Target: SRPBCC domain-containing protein from a Saprospiraceae bacterium (possibly one domain of it): MIRIEKQFQAPITKVWDAISNKDTMKKWYFDIPDFELQVGHEFNFLAGPPDGKEWHHRCVIRKLVPEKILSHSWTYPGYEGETLVTWELIKVSDEVTQVNFCQEFIVPFPEEVDELHQENFQEGWTYIINIGLKEFLENE
Starting binder, a nanobody, with both chains numbered sequentially from their first residue: QVQLVESGGGLVQAGGSLRLSCAASGFTVEYLNMAWYRQAPGKEREWVAAIKGDDGSTKYADSVKGRFTISRDNAKNTVYLQMNSLKPEDTAVYYCYVRFFYGYWGQGTQVTVSA

Structures and outcomes here are all computed: they reflect how good an interface is predicted to be, and no experiment stands behind them.

Q: R99 sits in the binder's CDR3, where it hydrogen-bonds to the target's N120 and rests against it. The first mutant makes one swap, R99N. Please excuse the basic question, but what does R99N do to affinity for the target?

A: Reduces it, and by a large margin, according to the prediction. The model doesn't settle on a clear placement for N99, so there are no new contacts to read. A likely reason is that asparagine is shorter and has no positive charge, while this stretch of the target carries acids such as E119 and E123. The starting design remains the running best.

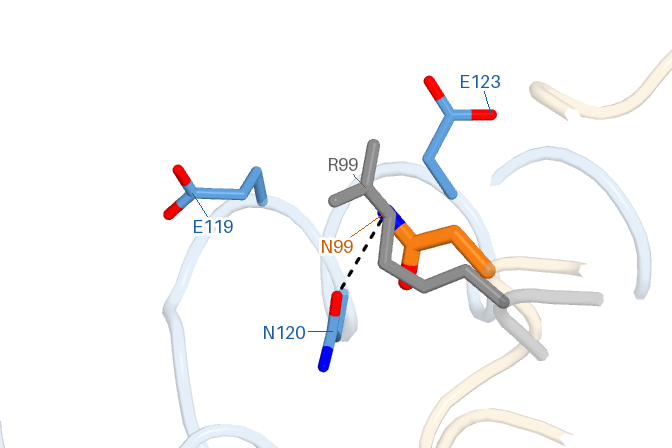
Close-up of R99N, with the old side chain in gray, the new one in orange and the target's E119, N120 and E123 in blue. Here and below, any dashes link polar atoms that lie close in one sampled model; the text goes by what most predictions agree on, which may be fewer bonds.

Q: The next mutant pairs two swaps, T28R in CDR1 and Y102F in CDR3. T28 hydrogen-bonds to the target's Y127 through both its backbone and its side chain. Y102 lies against W55, H57 and Y76, and hydrogen-bonds to H57 and Y76. Does T28R with Y102F make the binder–target association less stable?

A: No, the association is predicted to become more stable, and both swaps carry forward into a new running best. R28 keeps the backbone hydrogen bond to Y127 and adds a salt bridge with E135. F102 gives up its hydrogen bonds and its contact with Y76, but now touches A47, G48 and E115 as well as W55 and H57. N33 loses its hydrogen bond to E123. Phenylalanine probably suits this largely nonpolar patch, though the pair can't be split to say which swap helps.

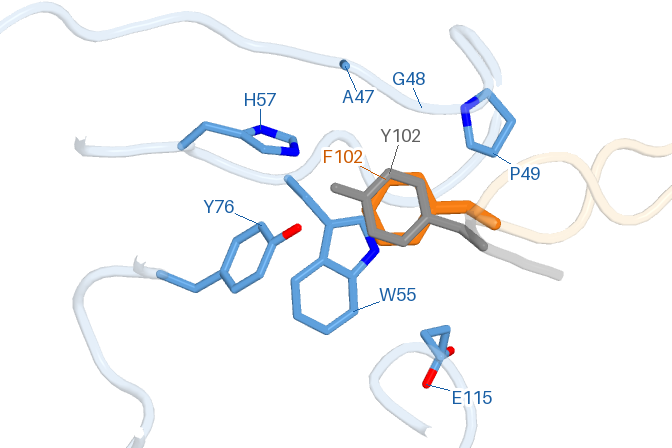
Close-up of Y102F, with the target's A47, G48, P49, W55, H57, Y76 and E115.

Q: N33, in CDR1, now has only a slight contact with the target's E123, on a helix. The mutant is N33Y, which puts a large aromatic ring there. Would N33Y hurt how this binder sticks to the target?

A: No, likely no real effect is the prediction, so N33 stays. Y33 finds no steady partner on the target, although the binder's R99 picks up a salt bridge with E123. The simplest inference is that little was at stake at position 33 to begin with.

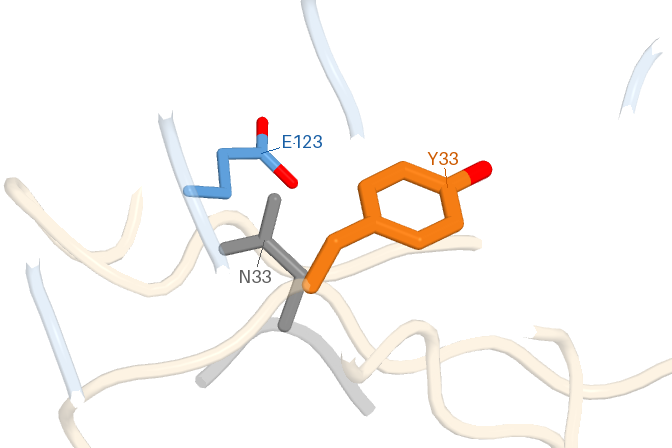
Close-up of N33Y, with the target's E123.

Q: F101, in CDR3, lies against F121, G124, W125 and I128 on a target helix. The mutant is F101W, a swap from one aromatic side chain to a larger one. Does F101W leave the binding affinity of the binder intact?

A: No, affinity is predicted to drop, and F101 is kept. W101 holds all four of those contacts and adds W74, so the contact list alone doesn't explain the loss. The extra bulk of tryptophan may simply be more than this spot takes comfortably.

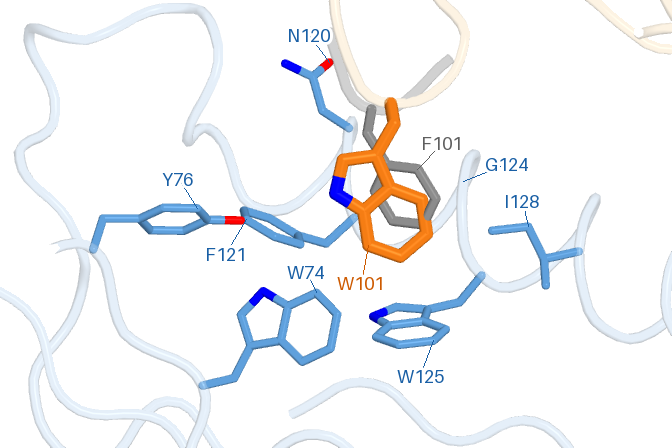
Close-up of F101W, with the target's W74, Y76, N120, F121, G124, W125 and I128.

Q: Two swaps come together here: Y31M in CDR1 and F100Q in CDR3. Y31 lies against the target's Y127 and I131, while F100 covers G124, Y127 and I128 on the same helix. Please excuse the basic question, but what does Y31M with F100Q do to affinity for the target?

A: Reduces it, with a large predicted loss, so the running best is unchanged. Neither new side chain gets a placement worth trusting. Glutamine is polar where phenylalanine met a mostly greasy surface, which may be part of the trouble, but M31 could be to blame as well.

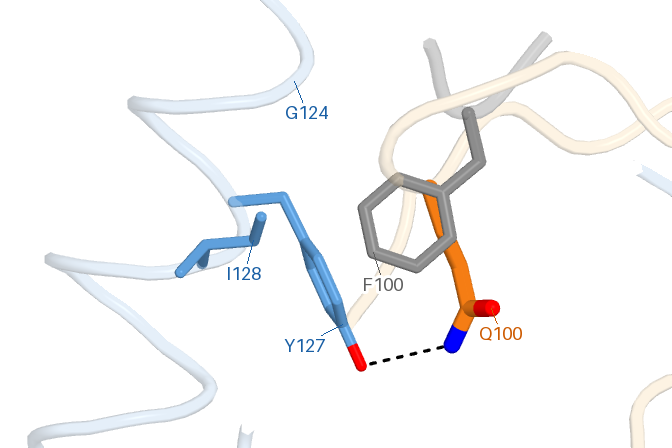
Close-up of F100Q, with the target's G124, Y127 and I128.

Q: Back to F101, still lying against F121, G124, W125 and I128. This mutant is F101L, which stays greasy but gives up the aromatic ring. Does F101L make the binder–target association less stable?

A: Yes, the association is predicted to become much less stable, and F101 stays. The model offers no reliable position for L101. Since leucine is just as nonpolar, the ring itself seems to matter beside aromatic neighbors such as F121 and W125.

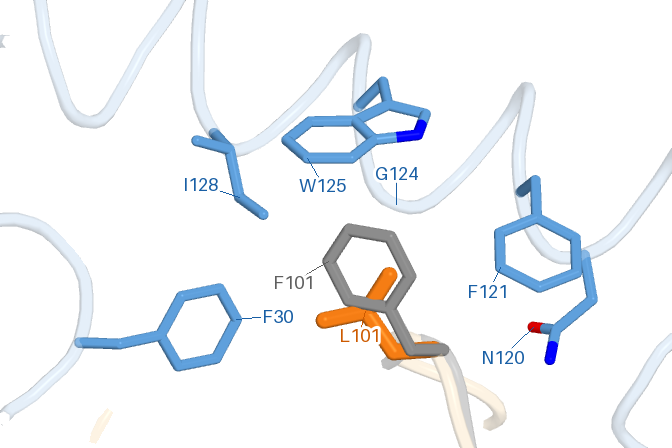
Close-up of F101L, with the target's F30, N120, F121, G124, W125 and I128.

Q: This mutant carries two CDR1 swaps, R28Y and Y31V. R28 makes a backbone hydrogen bond to Y127 and a salt bridge with E135. Y31 lies against Y127 and I131. Would R28Y with Y31V hurt how this binder sticks to the target?

A: Yes, it's predicted to hurt, and neither swap is kept. Y28 lies against Y127, I131 and E135 and hydrogen-bonds to E135, while V31 still reaches Y127 and I131. Elsewhere, N33 regains a hydrogen bond to E123, R99 touches E119, and the backbones of F101 and N120 hydrogen-bond. On contacts alone this looks healthy, so they don't explain the drop, and the two swaps can't be told apart.

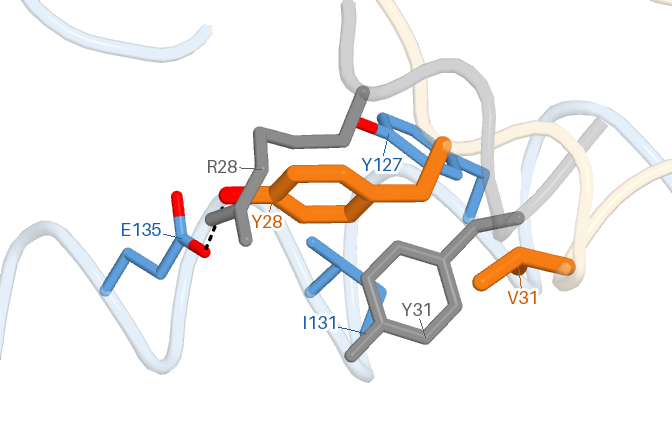
Close-up of R28Y and Y31V, with the target's Y127, I131 and E135.

Q: Here the swaps are R28V in CDR1 and F102N in CDR3. R28 has its backbone hydrogen bond to Y127 and its salt bridge with E135, and F102 covers A47, G48, W55, H57 and E115. Does R28V with F102N leave the binding affinity of the binder intact?

A: No, affinity drops sharply in the prediction, and the running best stands. Neither V28 nor N102 can be placed with confidence. Asparagine is small and polar, a poor stand-in for a phenylalanine beside W55, but R28V came along too and may share the blame.

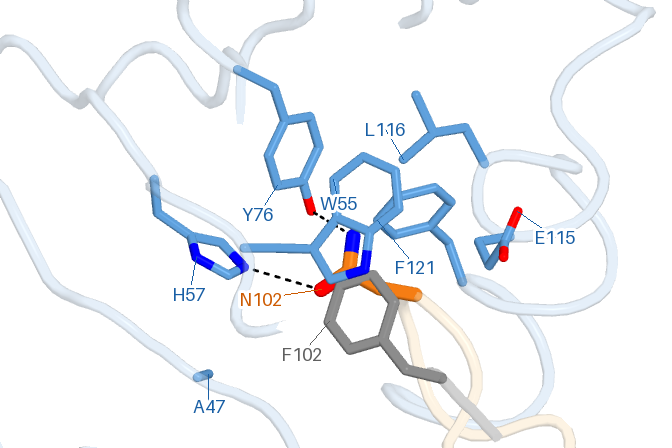
Close-up of F102N, with the target's A47, W55, H57, E115, L116, F121 and Y76.

Q: G103, in CDR3, makes only a light contact with the target's P49, in a loop. The mutant is G103D, which brings in a negative charge. Please excuse the basic question, but what does G103D do to affinity for the target?

A: Raises it, by prediction, and D103 joins the running best. That is surprising locally, because D103 sits close to E115, another negative charge. The gains appear nearby: R99 forms a salt bridge with D114, while F101 reaches F30 and makes a backbone hydrogen bond to N120. Those may outweigh the repulsion.

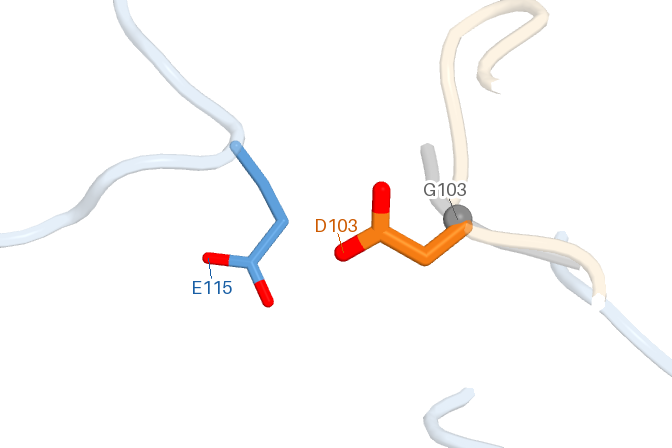
Close-up of G103D, with the target's E115.

Q: Two CDR3 swaps are paired next, F102V and Y104E. F102 lies against A47, G48, P49, W55 and H57, and Y104 against P49. Does F102V with Y104E make the binder–target association less stable?

A: Yes, the association is predicted to become far less stable, so both old residues stay. No dependable contacts emerge for either newcomer. Valine is smaller and lacks a ring, and glutamate adds a negative charge to a side that already holds E115. Either could be responsible.

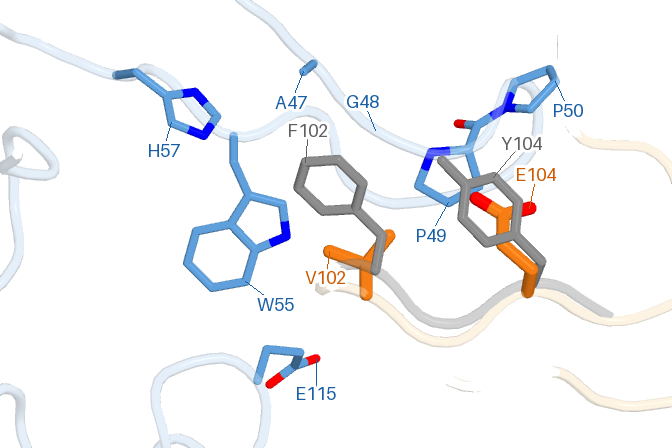
Close-up of F102V and Y104E, laid onto the earlier design's pose, with the target's A47, G48, P49, P50, W55, H57 and E115.

Q: F101 now lies against F30, F121, G124, W125 and I128, with its backbone hydrogen-bonded to N120. The mutant is F101Y, which keeps the ring and adds a hydroxyl. Would F101Y hurt how this binder sticks to the target?

A: Yes, it's predicted to hurt badly, and F101 remains. Y101 has no trustworthy placement. The added polar group is probably unwelcome among such nonpolar neighbors.

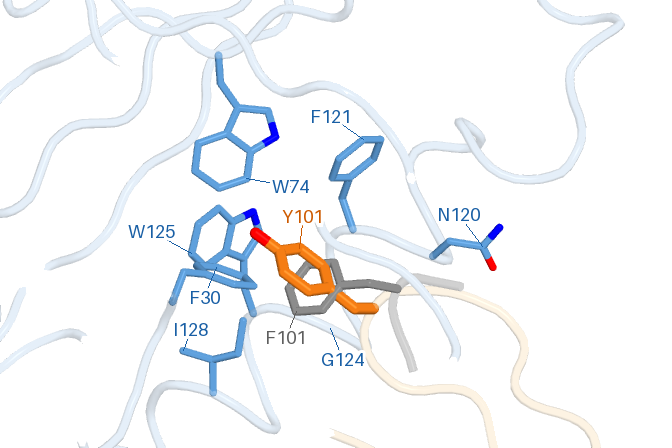
Close-up of F101Y, with the target's F30, W74, N120, F121, G124, W125 and I128.

Q: D103 sits near the target's E115, like charge facing like. The mutant is D103S, which removes that charge. Does D103S leave the binding affinity of the binder intact?

A: No, affinity is predicted to fall a long way, so D103 is kept. S103 only grazes P49. R99 trades its salt bridge with D114 for a hydrogen bond to N120, F101 loses its backbone hydrogen bond to N120, and F102 swaps A47 for E115. The loss of support around R99 and F101 probably matters more than relief from the nearby E115.

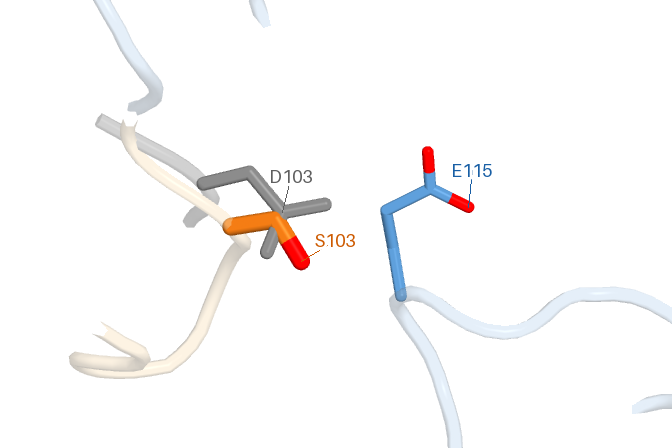
Close-up of D103S, with the target's E115.

Q: R99 now forms a salt bridge with D114 and rests against N120. The mutant is R99L, greasy and uncharged. Please excuse the basic question, but what does R99L do to affinity for the target?

A: Reduces it, with a large predicted loss, and R99 stays. L99 can't be placed reliably. Leucine can't pair with D114, which is the likeliest reason.

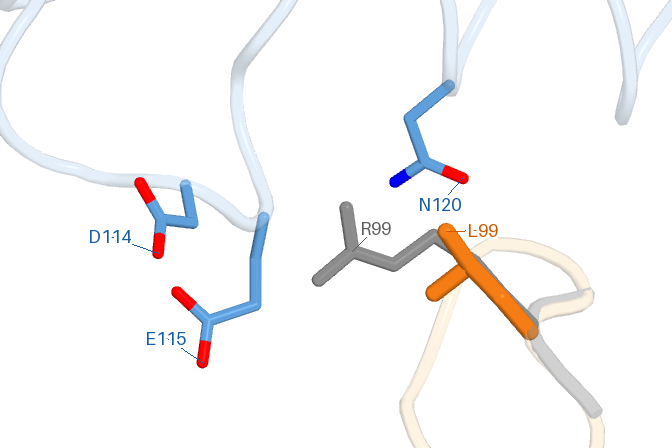
Close-up of R99L, with the target's D114, E115 and N120.

Q: The same arginine, with the same contacts to D114 and N120, is tested with a branched side chain in R99I. Does R99I make the binder–target association less stable?

A: Yes, much less stable, the prediction says, and the running best holds. I99 gives no clear contacts either. Isoleucine also lacks the positive charge, so the inference is the same as for leucine.

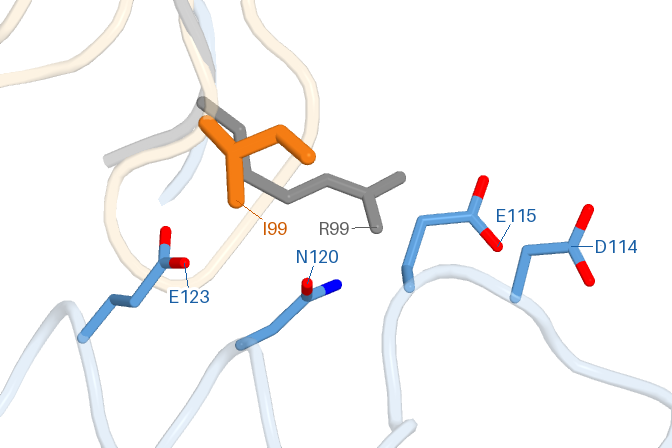
Close-up of R99I, with the target's D114, E115, N120 and E123.

Q: F100, in CDR3, lies against G124, Y127 and I128. The mutant is F100L, smaller and without a ring but still nonpolar. Would F100L hurt how this binder sticks to the target?

A: No, it should help, actually, so the model predicts, and L100 enters the running best. L100 touches only Y127, while F102 gains F30. Fewer direct contacts don't explain a gain, though a smaller greasy side chain may fit more easily here.

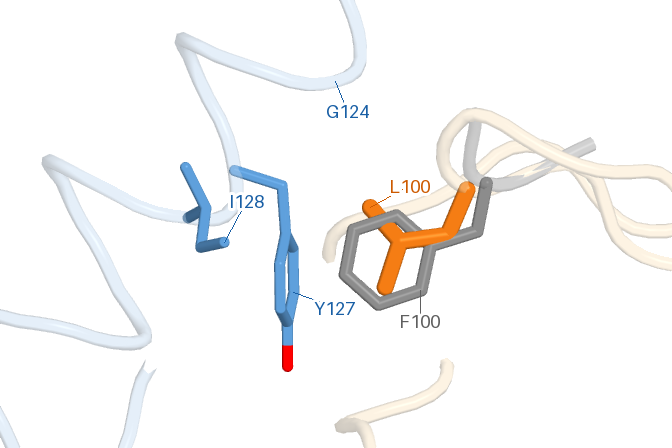
Close-up of F100L, with the target's G124, Y127 and I128.

Q: R28 still has its backbone hydrogen bond to Y127 and its salt bridge with E135. The mutant is R28T, which restores the starting residue. Does R28T leave the binding affinity of the binder intact?

A: Yes, affinity is predicted to be about intact, and R28 is retained. T28 keeps the backbone hydrogen bond and loses the salt bridge, which suggests that the charge pair adds little here.

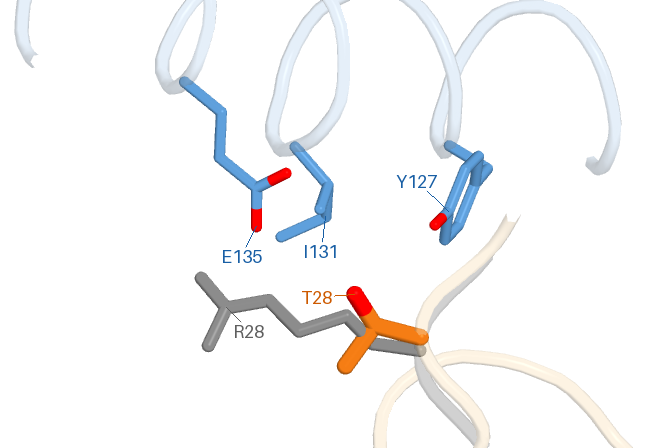
Close-up of R28T, with the target's Y127, I131 and E135.

The overall best carries T28R, F100L, Y102F and G103D, and is predicted to be far better than the start: QVQLVESGGGLVQAGGSLRLSCAASGFRVEYLNMAWYRQAPGKEREWVAAIKGDDGSTKYADSVKGRFTISRDNAKNTVYLQMNSLKPEDTAVYYCYVRLFFDYWGQGTQVTVSA

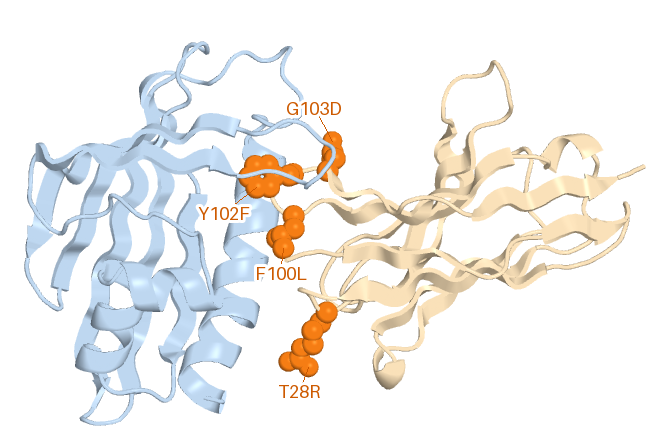
The whole final complex, with the target in pale blue, the binder in pale orange and the side chains that differ from the start as orange spheres.

Q: So what does this target want from a binder?

A: The predictions favor a CDR3 that does most of the work. Position 99 wants arginine, near D114 and N120; asparagine, leucine and isoleucine all fare far worse. Position 101 wants phenylalanine against F121, W125 and their neighbors: tryptophan is worse, and leucine and tyrosine are much worse. Position 102 seems to want phenylalanine beside W55 and H57, and asparagine and valine look poor, though every swap there came with another. Position 100 favors a modest greasy side chain, with leucine ahead of phenylalanine; glutamine did badly, but alongside Y31M. Position 103 favors aspartate over both glycine and serine, despite E115 nearby, perhaps through its effect on R99 and F101.

CDR1 looks more forgiving in places. Position 28 accepts arginine or threonine about equally, and position 33 tolerates tyrosine. Y31 and Y104 were only ever changed in pairs that lost, so keeping them is the cautious choice. What to avoid is losing the charge at 99, altering the ring at 101, or putting small or polar side chains at 102.